User: The target is a DNA mismatch repair protein from Microbacteriaceae.

Target sequence: MRLDLADTAVTRSGLSLIQLHDGLWRICRSTGDVLGYVESERTPGGDRFRAKRYLPTQRRFSPVGEFWRFEDAVSCFRF

Starting nanobody, numbered sequentially: QVQLVESGGGLVQAGGSLRLSCAASESLSSLGTMGWFRQAPGPEREFVATIDLLEGSTYYRNSVKGRFTISRDNAKNTVYLQMNNMKPEDTAVYYCAASRDFMAFVVEEFDYWGQGTQVTVSS

Folding the sequences together gives this model.
Amino acid sequence: MRLDLADTAVTRSGLSLIQLHDGLWRICRSTGDVLGYVESERTPGGDRFRAKRYLPTQRRFSPVGEFWRFEDAVSCFRF
Amino acid sequence: QVQLVESGGGLVQAGGSLRLSCAASESLSSLGTMGWFRQAPGPEREFVATIDLLEGSTYYRNSVKGRFTISRDNAKNTVYLQMNNMKPEDTAVYYCAASRDFMAFVVEEFDYWGQGTQVTVSS
């Protein structure tokens, strides 16, 4: 993956959060390794956030969960 | 070098549908990511949708979720964008893009581009 990002990364507890597009964030270790993604989805009850963990050896994404708060979705990658 | 040829653009009434096709000059198995970007009058190409060609995961711009669907046909080396319930704000030149890297999402991560196809949605 070639990463030439103009976006400002936000570091939180050893994670780098990079907003790629409206409603899509890449979650990385501070070392640069991609851990997964958070997407947002508008629902009648408000914005819902879906976390997907990247599994590099299997070359796939595994759903982690859906959350009403962005911070909760991001917290899945701290563990 | 990978060449990408878009087709399927045109004029459609608001609420209507179009399907764009992007034929690649080589097998999709040699590519990591393909996607669609669009450029309305103004300076920048906008992300519309991507598909990870290794695993099949799809990602969409929020304003098109539920209306647009990206898909692929490996046998034809072709990626599609089905655009339903189209709105005047969808009017743009649509570009197919490809990267040999998986998990490409932003313009800078795509190395191969088509020439674009005009999509116009009349109100």
């Amino acid at each position: 993956m070639r990463l030439d990002l103009a976006d400002t990364a936000v570091t939180r507890s050893g994670l780098s959060l990079i907003q790629l597009h409206d409603g899509l964030w890449r979650i990385c270790r501070s070392t640069g390794d991609v851990l997964g993604y958070v997407e947002s989805e508008r629902t009648p009850g408000g914005d819902r956030f879906r976390a997907k963990r990247y599994l590099p050896t299997q070359r796939r994404f595994s759903p982690v969960g859906e959350f009403w708060r962005f911070e909760d979705a991001v917290s899945c990658f701290r563990f | 070098q990978v060449q990408l040829v878009e087709s399927g653009g045109g004029l459609v009434q608001a609420g209507g549908s179009l399907r764009l096709s992007c034929a690649a000059s080589e097998s999709l198995s040699s590519l990591g990511t393909m996607g669609w970007f669009r450029q309305a009058p103004g300076p920048e190409r906008e992300f519309v949708a991507t598909i990870d060609l290794l695993e099949g995961s799809t990602y969409y711009r929020n304003s098109v979720k539920g209306r647009f669907t990206i898909s692929r046909d490996n046998a034809k080396n072709t990626v599609y964008l089905q655009m339903n319930n189209m709105k005047p704000e969808d009017t743009a030149v649509y570009y197919c893009a490809a990267s040999r890297d998986f998990m490409a999402f932003v313009v800078e991560e795509f190395d191969y581009w088509g020439q674009g196809t005009q999509v116009t949605v009349s109100s």

Expert: All structures and binding outcomes here are computed, and none comes from an experiment.

User: The first mutant is Leu54→Tyr + Tyr59→Leu + Phe105→Ala. What happens?

Expert: The binder's Leu54 touches target Arg59, and Tyr59 touches target Glu39. Phe105 rests on the target's Leu20, Leu24 and Tyr37 and hydrogen-bonds through its backbone to His21. Predicted affinity is essentially unchanged, so the starting design remains the incumbent. Ala105 keeps only the backbone bond, but Leu59 adds target Leu24 and binder Met103 gains a backbone bond to target Tyr37, perhaps compensating.

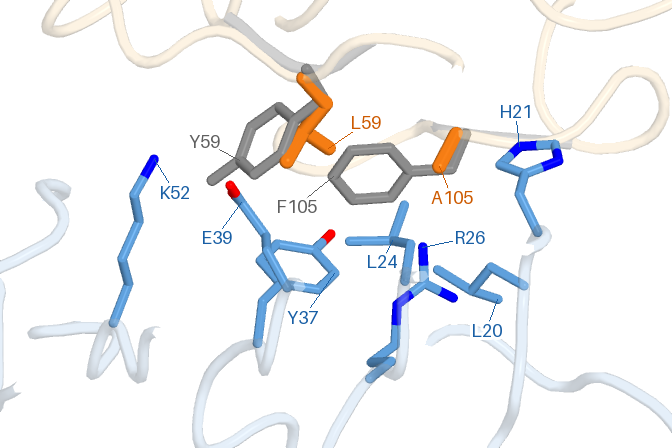
Phe105→Ala and Tyr59→Leu near target Leu20, Leu24, Tyr37 and Glu39, with old side chains gray, new ones orange and target residues blue. Throughout, dashed lines are the polar contacts of just the one model drawn; the text follows the consensus of the predictions, so the two can differ.

User: What about Glu55→Gln + Tyr59→Asp + Asp101→Phe?

Expert: Glu55 lies against target Arg60 and Tyr59 against target Glu39, while Asp101 has no lasting contact. This is a poorer predicted binder. Its placement is uncertain, though Asp59 might repel Glu39.

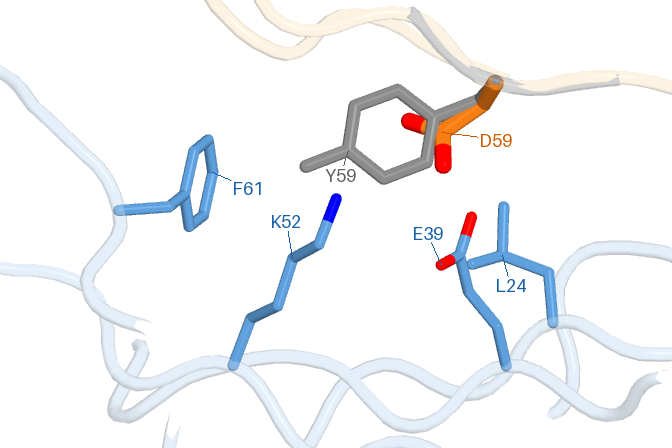
Tyr59→Asp overlaid on the earlier pose, near target Glu39 and Lys52.

User: And Glu109→Asp alone?

Expert: Glu109, in CDR3, forms a salt bridge with target Arg26. Predicted affinity falls. No reliable pose emerges, but since the charge is conserved, the shorter side chain probably struggles to reach the arginine.

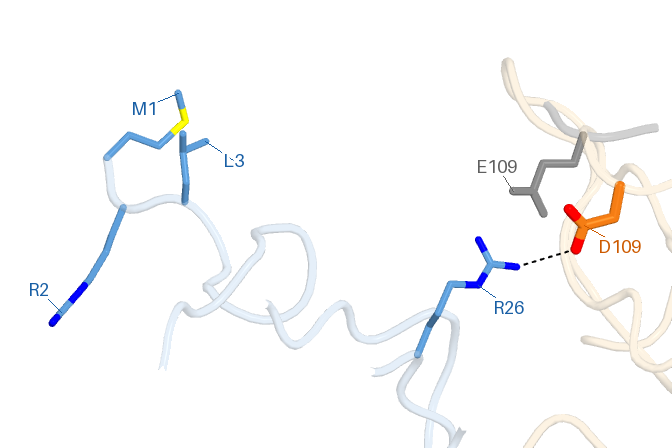
Glu109→Asp near target Arg2 and Arg26.

User: How does Asp52→Glu + Phe105→Leu + Val106→Ile fare?

Expert: Asp52 grazes target Phe61, Phe105 covers the target's Leu20, Leu24 and Tyr37, and Val106 meets target Leu20. The predicted effect is neutral, and the incumbent stays. Each residue keeps its acidic or hydrophobic character, which may explain this, though the pose is unresolved.

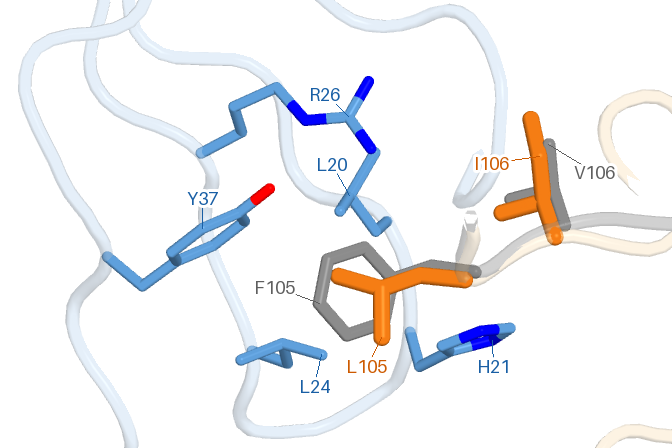
Phe105→Leu and Val106→Ile near target Leu20, Leu24 and Tyr37.

User: Next is Asp101→Pro + Val106→Thr + Glu109→Asp.

Expert: Asp101 has no stable partner, Val106 touches target Leu20, and Glu109 pairs with target Arg26. The calculation disfavors this mutant and offers no dependable pose. Glu109→Asp is unfavorable by itself, so it could account for the decline.

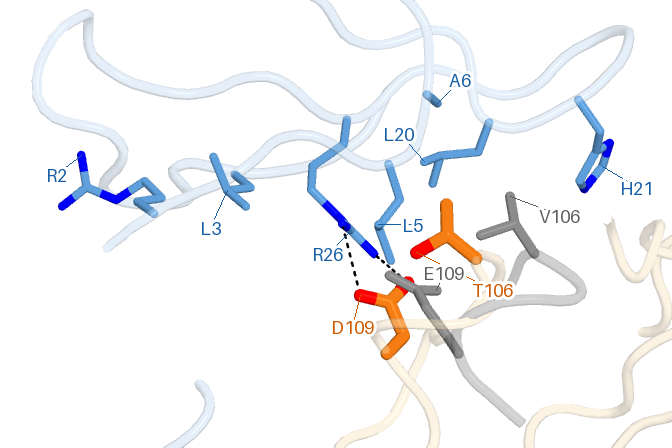
Val106→Thr and Glu109→Asp near target Leu20 and Arg26.

User: What does Tyr59→Trp + Phe102→Pro do?

Expert: Tyr59 contacts only target Glu39, and Phe102 makes no consistent contact. The pair is predicted to boost binding and becomes the incumbent. Trp59, in CDR2, spreads across the target's Leu24, Tyr37, Glu39, Lys52 and Phe61, while Pro102 meets target Arg59. The broad indole plausibly suits this partly aromatic strand surface, although either mutation could be responsible.

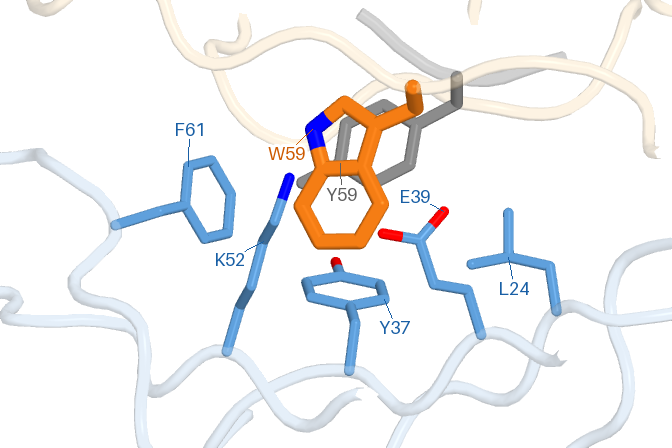
Tyr59→Trp among target Leu24, Tyr37, Glu39, Lys52 and Phe61.

User: On that background, Asp52→His + Glu55→Asp + Pro102→Asp?

Expert: Asp52 leans on target Phe61, Glu55 now has a salt bridge to target Arg60, and Pro102 touches target Arg59. Predicted affinity rises sharply, and all three mutations are carried forward. His52 stays on Phe61. Asp55 still lies against Arg60 but trades the salt bridge for a hydrogen bond to Phe61's backbone. Asp102 forms a salt bridge with Arg59, and both contacts and hydrogen-bonds to target Tyr54. Short acids seem well matched to this arginine-rich stretch, though the credit cannot be divided here.

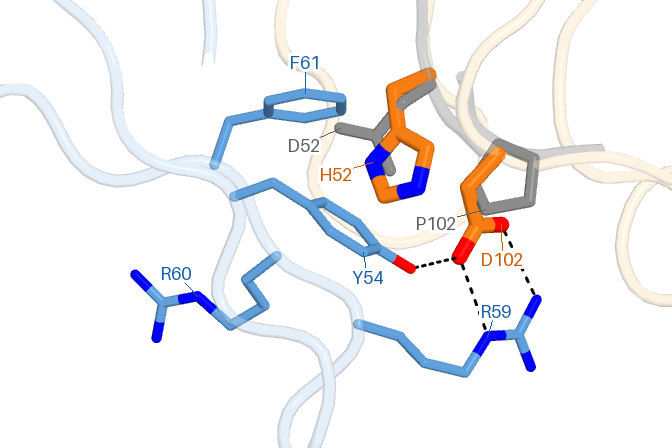
Pro102→Asp and Asp52→His near target Tyr54, Arg59 and Phe61.

User: How about Ser57→Asp + Val106→Thr?

Expert: Ser57 sits against target Phe61, and Val106 against target Leu20 and His21. The predicted effect is negative. Asp57 leaves Phe61 for a salt bridge with target Lys52, and Thr106 retains only Leu20. The new charge pair apparently fails to repay the lost packing.

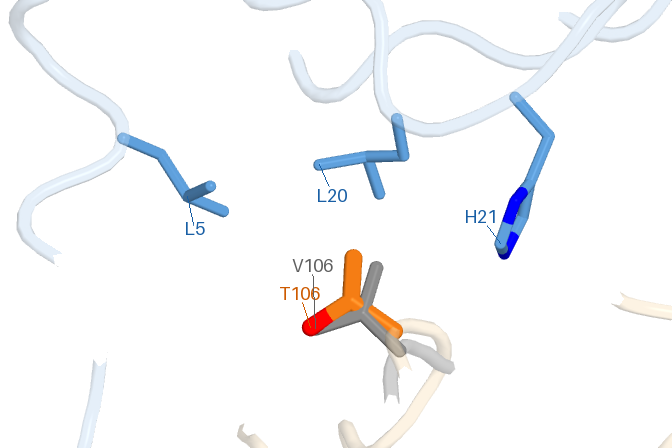
Val106→Thr near target Leu20 and His21.

User: And Asp55→Leu + Ser57→Asn + Asp102→Asn?

Expert: Asp55 bonds to the target's Phe61 backbone, Ser57 touches that same residue, and Asp102 engages target Tyr54 and Arg59. This is a much poorer predicted binder. The pose is uncertain, but removing two acids beside the target's arginines is a plausible cause.

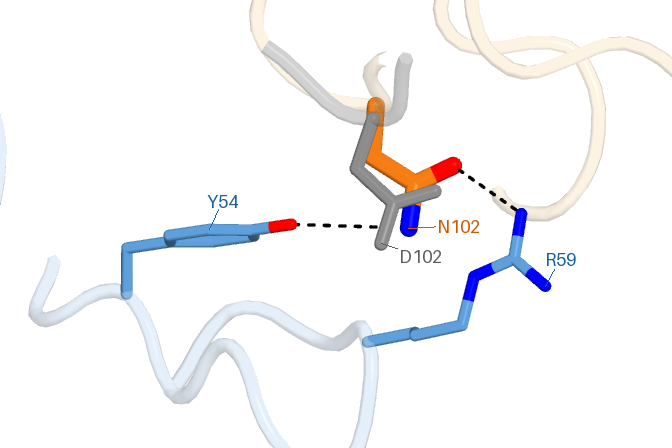
Asp102→Asn near target Tyr54 and Arg59.

User: What if the only mutation is Asp102→Phe?

Expert: Asp102 holds target Tyr54 by a hydrogen bond and target Arg59 by a salt bridge. Predicted affinity falls steeply. Phe102 merely rests on Arg59, and the binder's Ser57 and Met103 lose target Phe61, although Phe105 picks it up. This isolates position 102, where the carboxylate appears to supply polar bonds that a phenyl ring cannot.

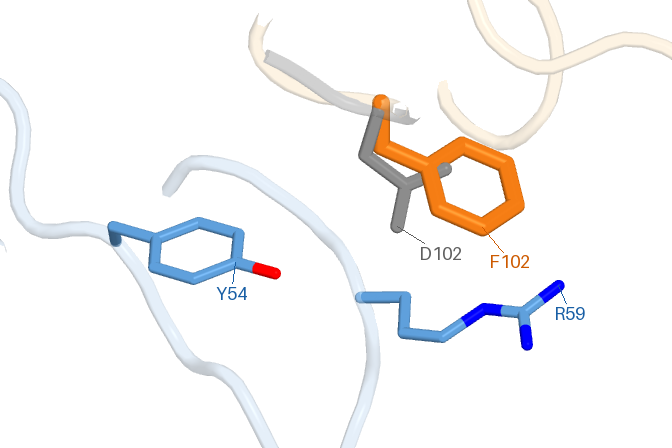
Asp102→Phe near target Tyr54 and Arg59.

User: What comes of Phe105→Met?

Expert: Phe105 lies on the target's Leu20, Leu24 and Tyr37, with its backbone bonded to His21. The mutant is favored by the calculation and takes over as incumbent. Met105 keeps all those contacts. Elsewhere, binder Phe47 gains target Leu24 and Met103 gains a backbone bond to target Tyr37, while Trp59 loses target Leu24 and Glu39. A flexible hydrophobic chain may let its neighbors settle better, but the contacts do not clearly explain the gain.

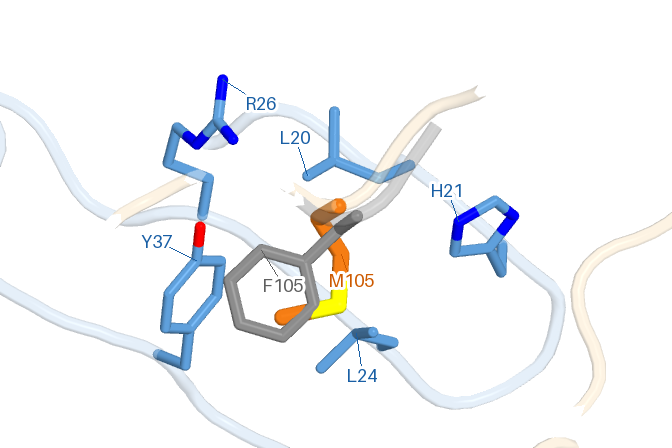
Phe105→Met near target Leu20, His21, Leu24 and Tyr37.

User: Now Leu54→Pro + Ser57→Tyr?

Expert: The binder's Leu54 spans target Arg59 and Arg60, and Ser57 touches target Phe61. The change is predicted to diminish binding. Pro54 keeps only Arg59, while Tyr57 adds target Lys52 and Pro63. Binder His52 loses a hydrogen bond to Arg59's backbone, and Phe47 loses target Leu24, suggesting that the altered loop sits less comfortably.

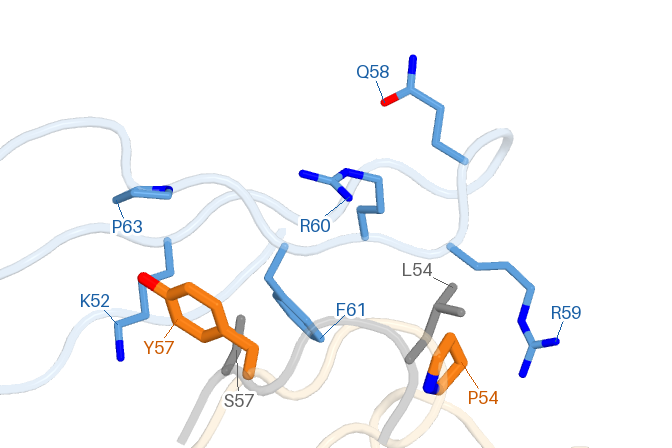
Ser57→Tyr and Leu54→Pro near target Lys52, Arg59, Phe61 and Pro63.

User: What about Leu54→Ala + Asp55→Arg + Glu108→Leu?

Expert: Leu54 touches target Arg59 and Arg60, Asp55 touches Arg60 and bonds to Phe61's backbone, and Glu108 meets target Leu5. The predicted effect is strongly negative. The nanobody docks differently: Ala54 has no steady partner, Leu108 meets target Tyr54, and Arg55 pairs with target Glu41 while lying near the like-charged Arg50. Charge reversal beside Arg60 may destabilize the original pose.

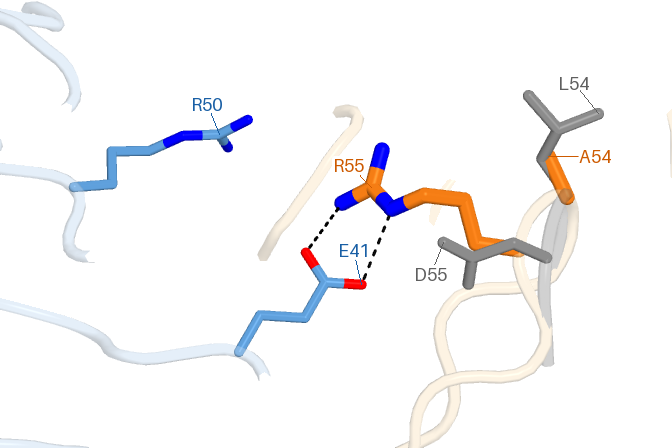
Asp55→Arg and Leu54→Ala, with the old binder overlaid on the new pose, near target Glu41 and Arg50.

User: And Asp55→Val + Met105→Leu + Glu109→Leu?

Expert: Asp55 engages target Arg60 and Phe61, Met105 covers the hydrophobic patch around target Leu24, and Glu109 pairs with target Arg26. The calculation heavily disfavors this mutant. It cannot be placed reliably, but valine and leucine cannot reproduce the acids' polar bonds, a likely cost.

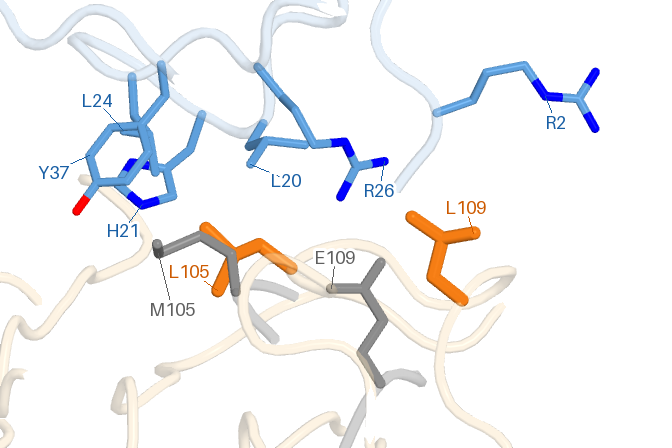
Met105→Leu and Glu109→Leu near target Leu20, Leu24, Arg26 and Tyr37.

User: How does Leu54→Pro do by itself?

Expert: Leu54 lies along target Arg59 and Arg60. Predicted affinity holds about level, and the incumbent keeps its leucine. Pro54 touches only Arg59, so the Arg60 contact seems dispensable. That points to Ser57→Tyr, alone or together with the proline, as the problem in the earlier pair.

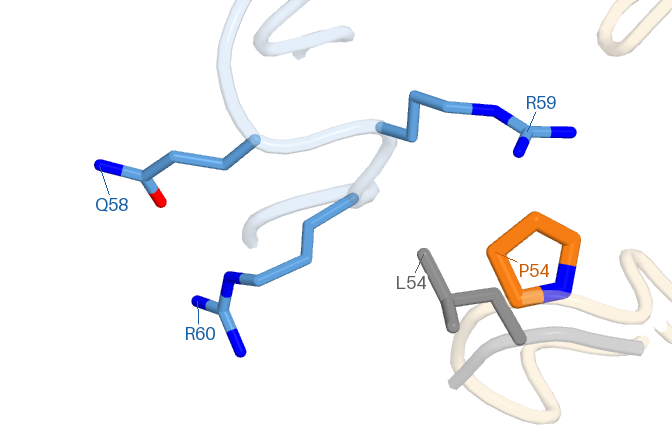
Leu54→Pro near target Arg59 and Arg60.

User: Next, Asp102→Arg + Glu109→Trp?

Expert: These acids form salt bridges with target Arg59 and Arg26, respectively. The mutant is a far poorer predicted binder. No trustworthy pose results, but neither bridge can survive, and Arg102 would presumably repel Arg59.

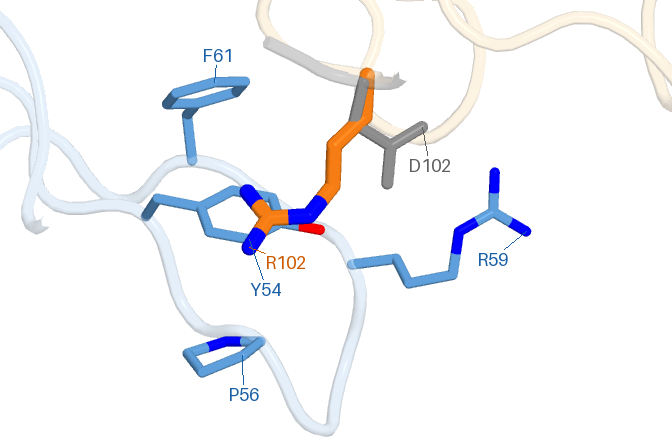
Asp102→Arg overlaid on the earlier pose, near target Tyr54 and Arg59.

User: What happens with Asp55→Asn + Asp102→Asn?

Expert: Asp55 lies against target Arg60 and bonds to Phe61's backbone, while Asp102 engages target Tyr54 and Arg59. Predicted affinity falls a long way. The amides preserve both hydrogen bonds, but the Arg59 salt bridge disappears and the pose shifts. Binder His52 loses its bond to Arg59's backbone, and Met103 its packing on target Tyr37. With shape nearly conserved, negative charge at one or both positions appears to be what matters.

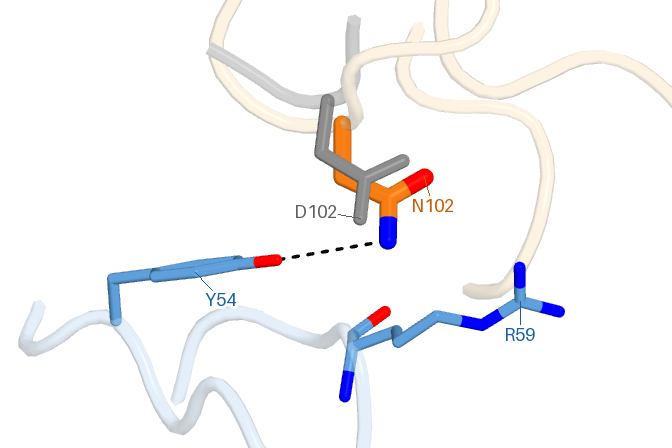
Asp102→Asn near target Tyr54 and Arg59.

User: And Ser57→Ile + Asp102→Trp?

Expert: Ser57 touches target Phe61, and Asp102 bonds to target Tyr54 and Arg59. The pair is predicted to diminish binding greatly. Ile57 adds target Lys52, and Trp102 rests on Tyr54 and Arg59 without either polar bond. As with phenylalanine, aromatic packing seems an inadequate substitute for the acid, though Ile57 may contribute.

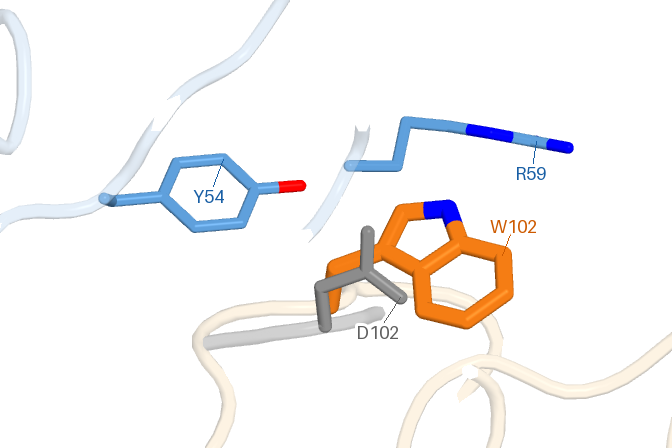
Asp102→Trp near target Tyr54 and Arg59.

User: Which design comes out best, and what does this target want?

Expert: The incumbent carries Asp52→His + Glu55→Asp + Tyr59→Trp + Phe102→Asp + Phe105→Met. It is a much better predicted binder than the start, with a confidently modelled interface.

Final sequence: QVQLVESGGGLVQAGGSLRLSCAASESLSSLGTMGWFRQAPGPEREFVATIHLLDGSTWYRNSVKGRFTISRDNAKNTVYLQMNNMKPEDTAVYYCAASRDDMAMVVEEFDYWGQGTQVTVSS

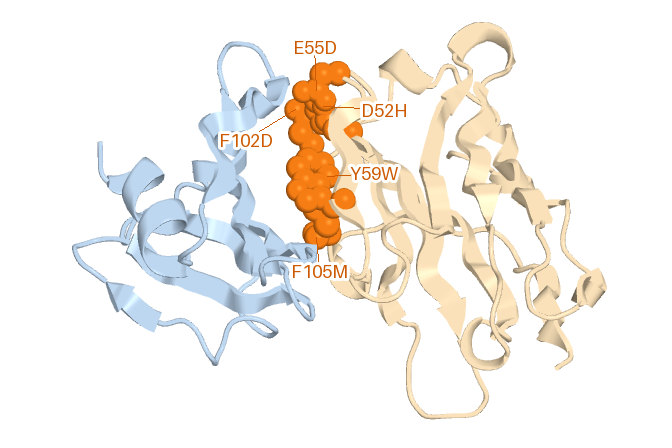
The final complex, with the target pale blue, the binder pale orange and side chains that differ from the start as orange spheres.

The predictions favor acids facing the target's arginines: Asp102 for Arg59 and Tyr54, and the longer Glu109 for Arg26, each supported by a single mutation. Asp55 beside target Arg60 fits the pattern, though it is never changed alone.

They also favor hydrophobic cover over the target's strands, with Trp59 on Tyr37, Lys52 and Phe61, and flexible Met105 on Leu20, Leu24 and Tyr37. The binder's His52 and unmutated Met103 add packing on target Phe61 and hydrogen bonds involving backbone atoms, while binder position 54 tolerates proline.

The calculations argue against neutralizing or reversing the acids at binder positions 55 and 102, shortening Glu109 or, less certainly, enlarging Ser57. Added packing does not appear to make up for a lost salt bridge at position 102.